Reshaping a minibinder against the Thoeris protein ThsB TIR-like domain

The surface this binder covers is a patchwork of helices, loops and a little strand, with aromatic and aliphatic side chains lying among charged ones. It belongs to a ThsB TIR-like domain-containing protein from Pseudomonadota. The 93-residue minibinder meets it mainly through its third and fourth helices. Every structure and binding effect described here comes from computation, not measurement.

Target sequence: MASIFGAIPAQTAKRRVFFSFHYQNDIWKVNQVRNSWRYNHENTRVSEGFFDGSIWESSRRTGPESLKNLIREGIKNTSVTCVLVGTATYERRWVRFELARSVVKGNGLLAVKINLMGNQQGYVSQEGPNPLDYMGVYNAGGAIRLAEIKAGKWVRYEDYTQAVELPATWIKPHDNNVIRLSRYAGSYCYKTQNGGANFSSWVRQAASDVGR

Starting binder: GSSRSSRSGDDDSDDDADSGNFKNDDDMLEIAQYMLYLAQQFLSNAREADADSGGDSDEEKRRRRRRMRYLIKLIRLAKRKIARVLRRMARAQ

Predicted starting complex, target first:
Amino acid sequence: MASIFGAIPAQTAKRRVFFSFHYQNDIWKVNQVRNSWRYNHENTRVSEGFFDGSIWESSRRTGPESLKNLIREGIKNTSVTCVLVGTATYERRWVRFELARSVVKGNGLLAVKINLMGNQQGYVSQEGPNPLDYMGVYNAGGAIRLAEIKAGKWVRYEDYTQAVELPATWIKPHDNNVIRLSRYAGSYCYKTQNGGANFSSWVRQAASDVGR
Amino acid sequence: GSSRSSRSGDDDSDDDADSGNFKNDDDMLEIAQYMLYLAQQFLSNAREADADSGGDSDEEKRRRRRRMRYLIKLIRLAKRKIARVLRRMARAQ
């Protein structure tokens, strides 16, 4: 049976990481991180999801709802979400949505600053806030819900308004006071903390933190 | 009462009739560019899996190939949207 070992590594050994980042600003730096991760046998394959016919109809258009569907599909078979932090990453609607869906999915969370990596021209950028500091969870009448900071204030997160279940290992909010998502995640700098050597251990820790 | 539109039947899915939820051209461009990126990543992954499909069931293969067809169409639509938005932005200069 030629498949004795082929199936096992695909199902049990590799951790799949969803990378959340500011596409327009940071894609060059992101590709450096993703390529380094590929050496460690990263599996980013889209696993076989069944598309509901009605969901498919939505997904066949360009627009916010179709993008939400693609993001959900991208997260579906991952165990860790790594936000790659540039100058303005924290304010991007789609980064925030990816973090929200990662909490809903129960993924491990990880923040990695990439501002000190050189871009295509060799330039670095200014450090930006950790997006995980701008998202959080709170307790509303016994239901845990998502919040985000807008205009300096915590407000209800509007792109996912349902109650969420948090990983069993997370400290749960007890009242309307918000626990920031950064409480549940490591934060590292790719350049100054030797990301080339350490990224896989940061992923492993993030997965372990949620039992994955 | 004023739901009668001459656009029914003429609003083929190729023009993406739901584009009205964008805040402006920059928002529209960002969404389309990111959808293109994600769809390309998913298609690349599906092609690798298809090349390695010797042990997969017929159902797994059919599902993957249906997904690949969906992704190819989505890539085409996103590229068209990007091109349209960029042309509009250039004319507004």

Each variant is made from the baseline, the best design so far, and replaces it only if predicted to be better. All changes are in the binder, and residues of the target are marked as such.

1. What effect is L38K+Y70A predicted to have on complex formation? Result: About none. In helix 3, L38 rests against target L70, whereas K38 forms a salt bridge with target E98 and a hydrogen bond to the backbone of target F19. In helix 4, A70 still touches target W56. The binder shifts, and Y37 loses its hold on target F21, I27 and R34, so gains and losses may cancel.

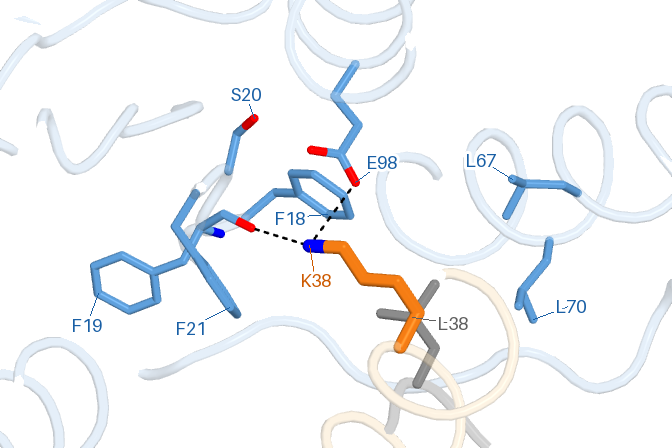
L38K near target F19, L70 and E98, with the old side chain gray, the new one orange and target residues blue. Only one of the repeated predictions is pictured each time, with dashes for its possible hydrogen bonds; a bond that most other predictions lack is treated as absent in the text.

2. Suppose M35Q+E48K+L77Y were present. Would the binder be poorer? Result: Yes, it is predicted to be poorer. M35 in helix 3 nestles among target T62, S66, L67 and L70. Q35 keeps the leucine contacts and hydrogen-bonds to target S66 and the G63 backbone, but a polar amide may suit this greasy spot less well. Y77 in helix 4 gives up the leucine's contact with target R60, and the binder moves. Position 48 has no steady partner either way.

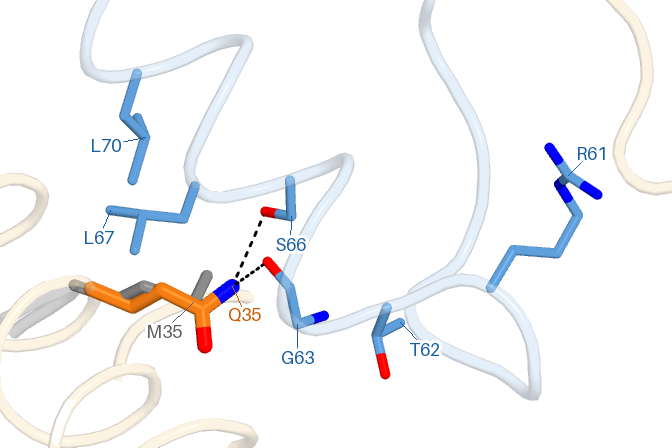
M35Q beside target G63, S66, L67 and L70.

3. If we swap in R64H+A78P, does the binder hold on any differently? Result: Not really; the prediction is much as before. R64 in helix 4 has a salt bridge and a backbone hydrogen bond with target E48, and H64 keeps neither. Alanine and proline at 78 both just graze target T62. The lost pairing may be dispensable, or offset by new contacts such as binder E48 with target R38.

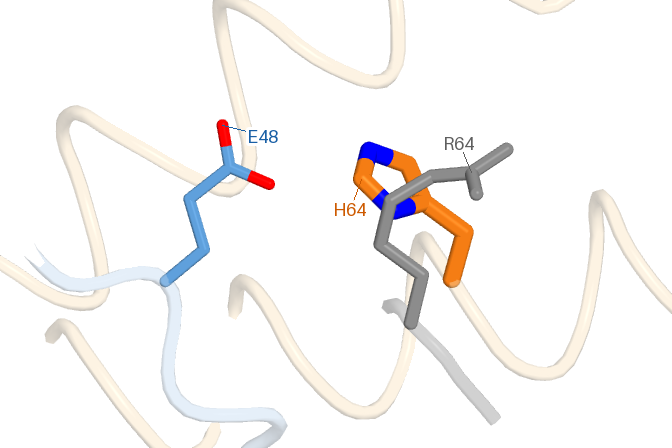
R64H with target E48.

4. Does E30D+Y37G+L74F bind more tightly than the baseline? Result: No; predicted binding is weaker. Y37 in helix 3 lies against target F21, Y23 and I27 and hydrogen-bonds to target R34, while glycine barely reaches target Y23. D30 preserves the salt bridge to target R92. F74 in helix 4 keeps target L70 and adds W56 and S59, and the binder shifts. Losing the tyrosine is a plausible cause, though the larger ring at 74 could also contribute.

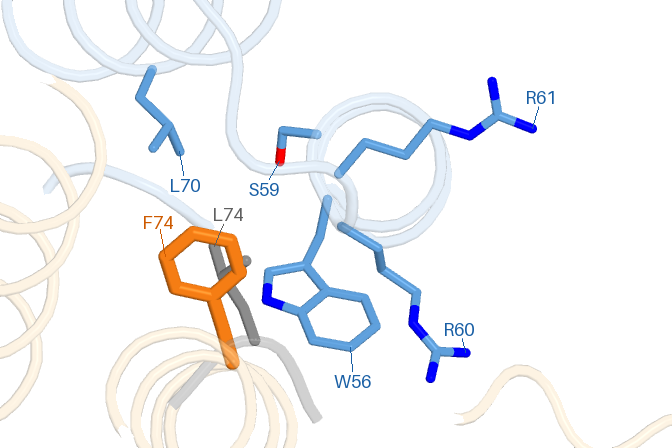
L74F among target W56, S59 and L70.

5. How is S13G+A49V+L74R expected to affect complex formation? Result: It is predicted to be strongly disfavoured. L74 makes a hydrophobic contact with target L70, whereas R74 only brushes target W56, R60, R61 and T62, and the binder is displaced. A positive charge near those arginines may be costly. G13 loses a faint contact with target R61, and V49 gains one with target F50.

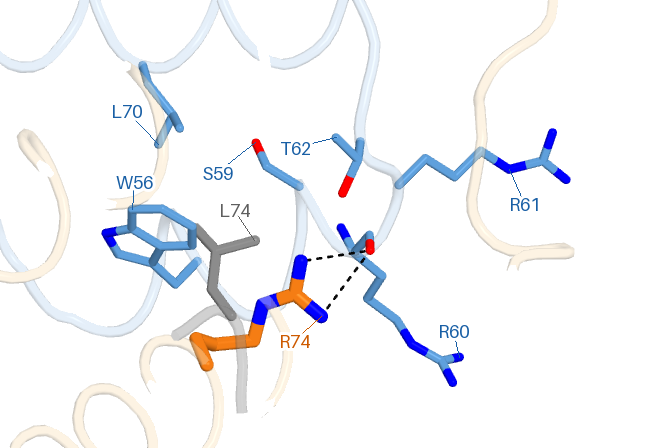
L74R near target W56, R60, R61, T62 and L70.

6. Suppose the binder carried E30Q+Q33K+N45M. Would it be a poorer partner? Result: Yes, the model makes it poorer. All these changes are in helix 3. Neutral Q30 cannot keep the salt bridge to target R92, and K33 stays against target Y23 but drops the hydrogen bond to target Q24. Position 45 remains marginal. The lost polar contacts may together account for the decline.

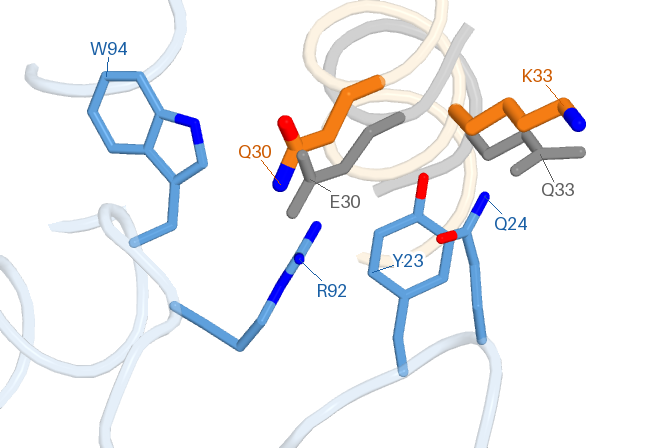
E30Q and Q33K with target Y23, Q24, R92 and W94.

7. With E30N+Y70W+A78V swapped in, does the hold change? Result: Not appreciably, by prediction. N30 also gives up the salt bridge to target R92, but finds a hydrogen bond to target Q24. The bulkier W70 only skims target W56 and E57, and V78 hardly reaches target T62. The salt bridge thus seems replaceable, at least when other contacts form, including L38 with target I71.

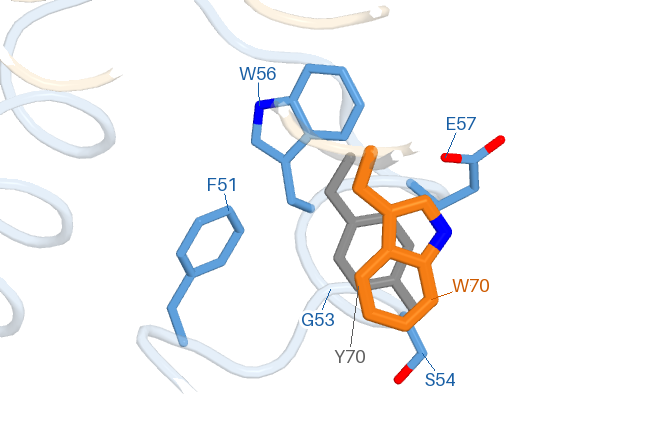
Y70W beside target W56 and E57.

8. Is A32L+D52N a tighter binder than the baseline? Result: Yes, it is predicted to bind more tightly. A32 in helix 3 has no steady partner, but the longer leucine reaches target T62, and K81 in helix 4 also settles against that threonine. In the loop after helix 3, N52 loses the aspartate's faint contact with target R45. Better packing around target T62 is the likely benefit, although neither change is tried alone. Both enter the baseline.

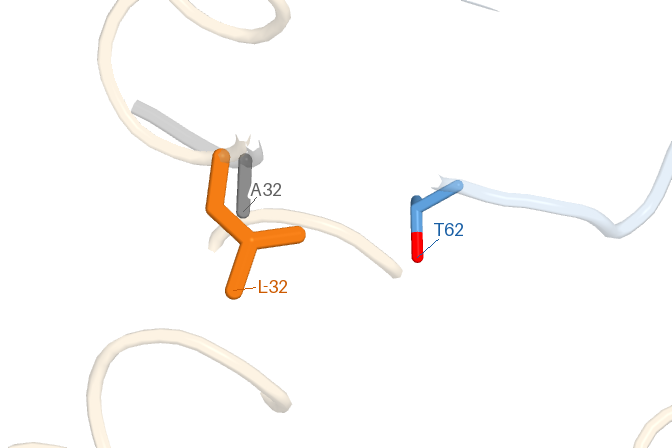
A32L with target T62.

9. What outcome is predicted for N24S+Y70K+L77K? Result: Complex formation is expected to be disfavoured. Y70 now lies against target W56 and S59, and K70 keeps only W56. K77 still touches target T62, but trades the leucine's packing against target R60 for a hydrogen bond to its backbone. Loop position 24 makes no steady contact. Reduced packing by helix 4 may matter, but the two lysines cannot be judged separately.

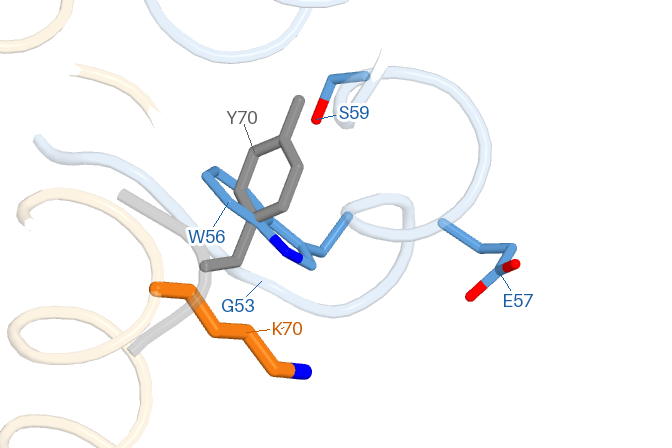
Y70K near target W56 and S59.

10. Suppose N21D+L74Q were present. Would binding suffer? Result: Yes, the predicted loss is large. Q74 leaves target L70 for W56, the binder shifts, and L77 comes away from target T62. Loop residue D21 sits more closely against target P64 than the asparagine does. Since uncharged glutamine and charged arginine both accompany large losses, polarity at 74 may be the shared problem.

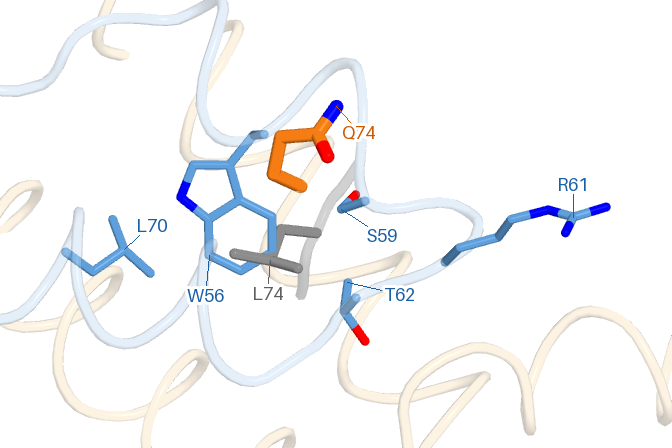
L74Q with target W56, T62 and L70.

11. If we swap in R7D+E60R, does the binder hold on differently? Result: No, the computed hold is about the same. Both changes reverse a charge, one in helix 1 and one in helix 4. Neither position has steady contact with the target before or after, which probably explains the indifference.

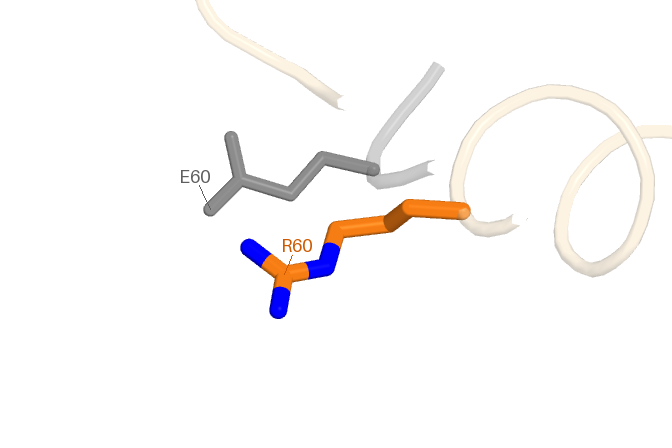
E60R, with no target residue close enough to be drawn.

12. Does D10N+Y70L bind the target more tightly than the baseline? Result: No, predicted binding is essentially unchanged. Binder L70 exchanges the tyrosine's contacts with target W56 and S59 for target F51 and E57. Loop position 10 stays out of contact. Position 70 apparently does not need an aromatic ring.

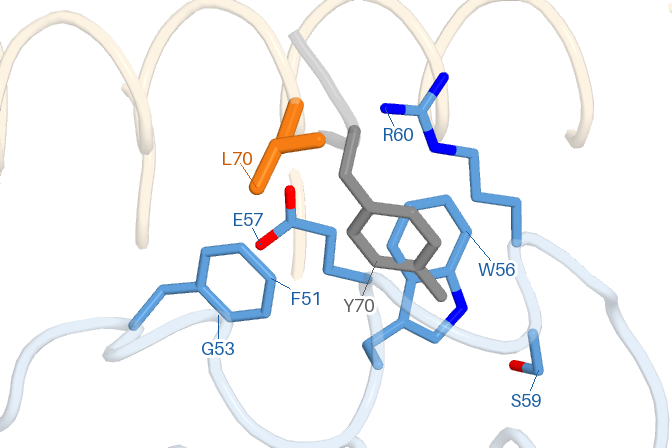
Y70L among target F51, W56, E57 and S59.

13. What does the prediction say about M28Y+Y34K+L77R? Result: Complex formation is predicted to be favoured. Y34 in helix 3 hydrogen-bonds to target E98 and touches target L67 and I71. K34 gives up I71 but keeps L67, forms a salt bridge with E98 and hydrogen-bonds to the backbone of target F21. Lysine suits such a site, with a hydrocarbon stem for the leucine and a charged tip for the acid. Y28 adds a hydrogen bond to target T62, where methionine has no steady contact, and D26 pairs with target R92. Meanwhile R77 barely meets target R60, and L74 loses target L70. The new polar contacts probably outweigh these losses, though no single change can claim the credit. All three join the baseline.

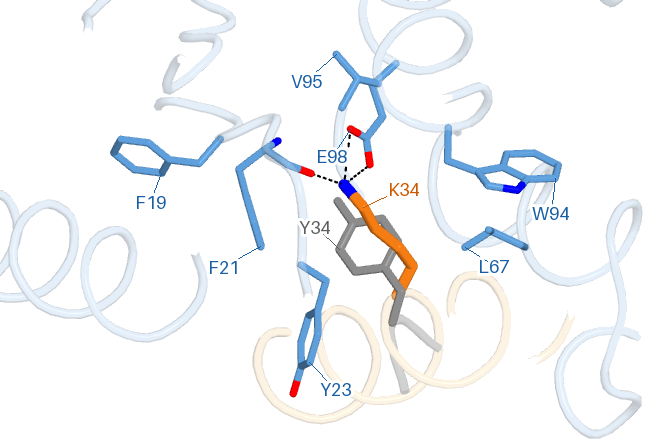
Y34K with target F21, L67 and E98.

14. Suppose we add D18N+L71Y. Would the binder be poorer? Result: No, it is modelled as about equally good. In this baseline, loop residue D18 lies against target G63 and E65 and hydrogen-bonds to target S66 and the E65 and S66 backbone. N18 keeps none of this, while Y71 in helix 4 gains a contact with target G49. The contacts do not readily explain why the loss costs so little.

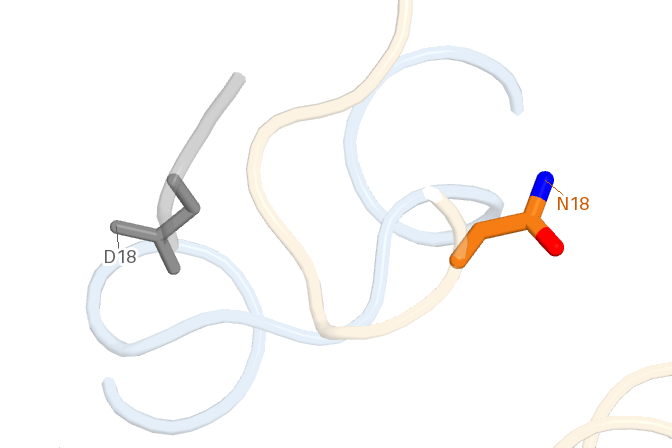
D18N, with the old binder laid onto the new pose and no target residue close enough to be drawn.

15. Does swapping in F22Y+N45Q+Y70L alter the hold? Result: Not really; it is predicted to stay similar. Either ring at loop position 22 rests on target P64, and Q45 loses only glancing contacts. Binder L70 keeps target W56 but lets go of target F51 and R60, again suggesting that this position is forgiving.

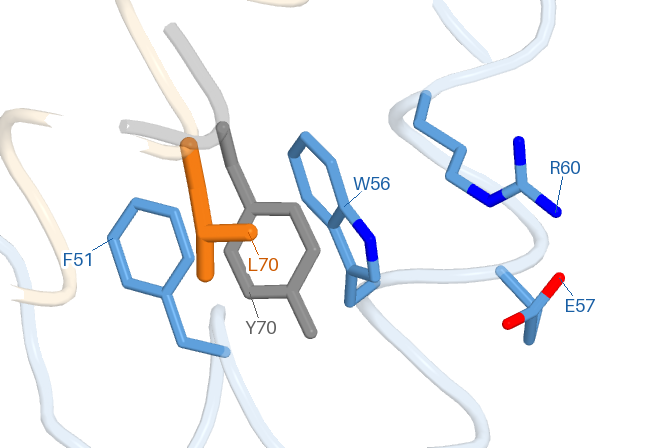
Y70L near target F51, W56 and R60.

16. Would R4D+S6G+F22Y bind more tightly than the baseline? Result: No, computed binding hardly differs. Positions 4 and 6 in helix 1 have no steady target contact. Y22 here merely brushes target P64 and R93, and Y70 loses target F51. The extra hydroxyl at 22 appears to offer nothing.

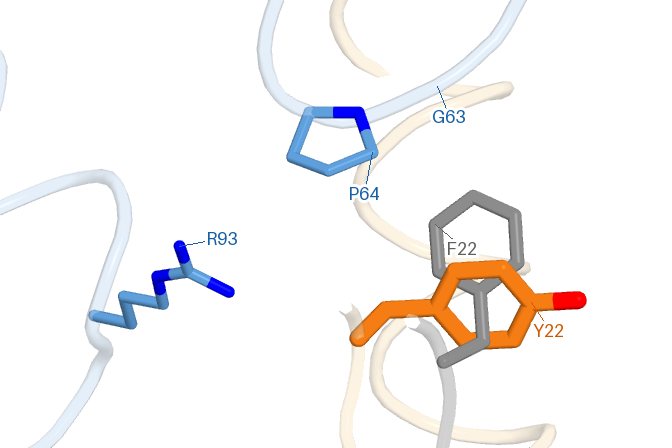
F22Y beside target P64 and R93.

17. How should D15N+E30F+R63P affect complex formation? Result: It is predicted to be heavily disfavoured. F30 keeps the glutamate's contact with target W94 but cannot pair with target R92. The binder shifts, and D18 loses its contacts with target G63 and E65. Positions 15 and 63 have no steady target contact, yet proline at 63 could distort helix 4. Because variant 7 tolerates losing the same salt bridge, the bulky ring or the proline may matter more.

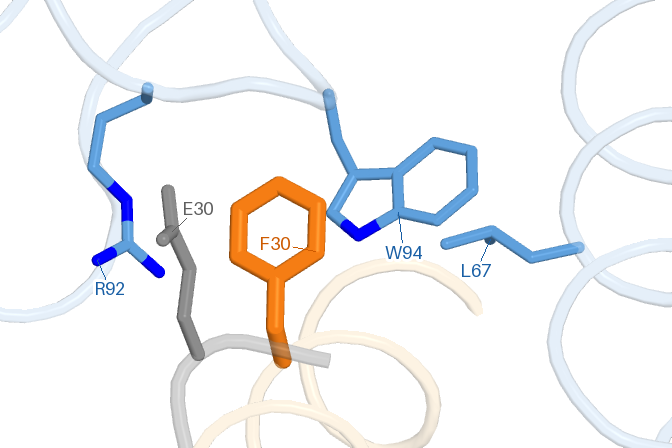
E30F with target R92 and W94.

The best design overall is variant 13, which carries M28Y+A32L+Y34K+D52N+L77R relative to the start. It is predicted to bind better than the starting binder, and its interface is modelled with confidence.

Final binder: GSSRSSRSGDDDSDDDADSGNFKNDDDYLEILQKMLYLAQQFLSNAREADANSGGDSDEEKRRRRRRMRYLIKLIRRAKRKIARVLRRMARAQ

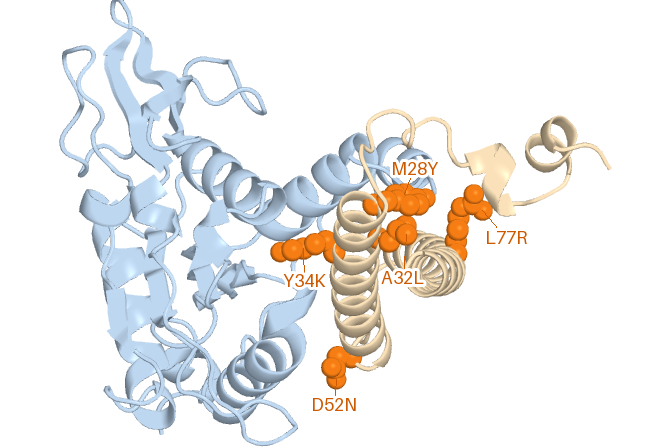
The whole final complex, with the target pale blue, the binder pale orange and side chains that differ from the start as orange spheres.

What does this target want from a binder? The predictions favour a hydrophobic face on helix 3, with I31, M35, L38 and F42 covering the patch around target L67 and L70, and aromatic Y37 against target F21, Y23 and I27. They favour lysine at 34 reaching target E98, together with L32 and Y28 around target T62, although these gains come from grouped changes. At the edges, D26 and E30 pair with target R92, while Q33 and Q41 hydrogen-bond to target Q24 and R34. Helix 4 contributes R67 against target E48, F51 and W56, and K81 at target T62.

Leucine is the safest choice at 74, where every replacement accompanies weaker predicted binding, most severely the polar ones. Glutamine at 35, glycine at 37, and phenylalanine at 30 combined with proline at 63 are also best avoided, with the caution that none is tried alone. Position 70 accepts several uncharged side chains, position 77 gives mixed results, and the changes tried in helix 1 make little predicted difference.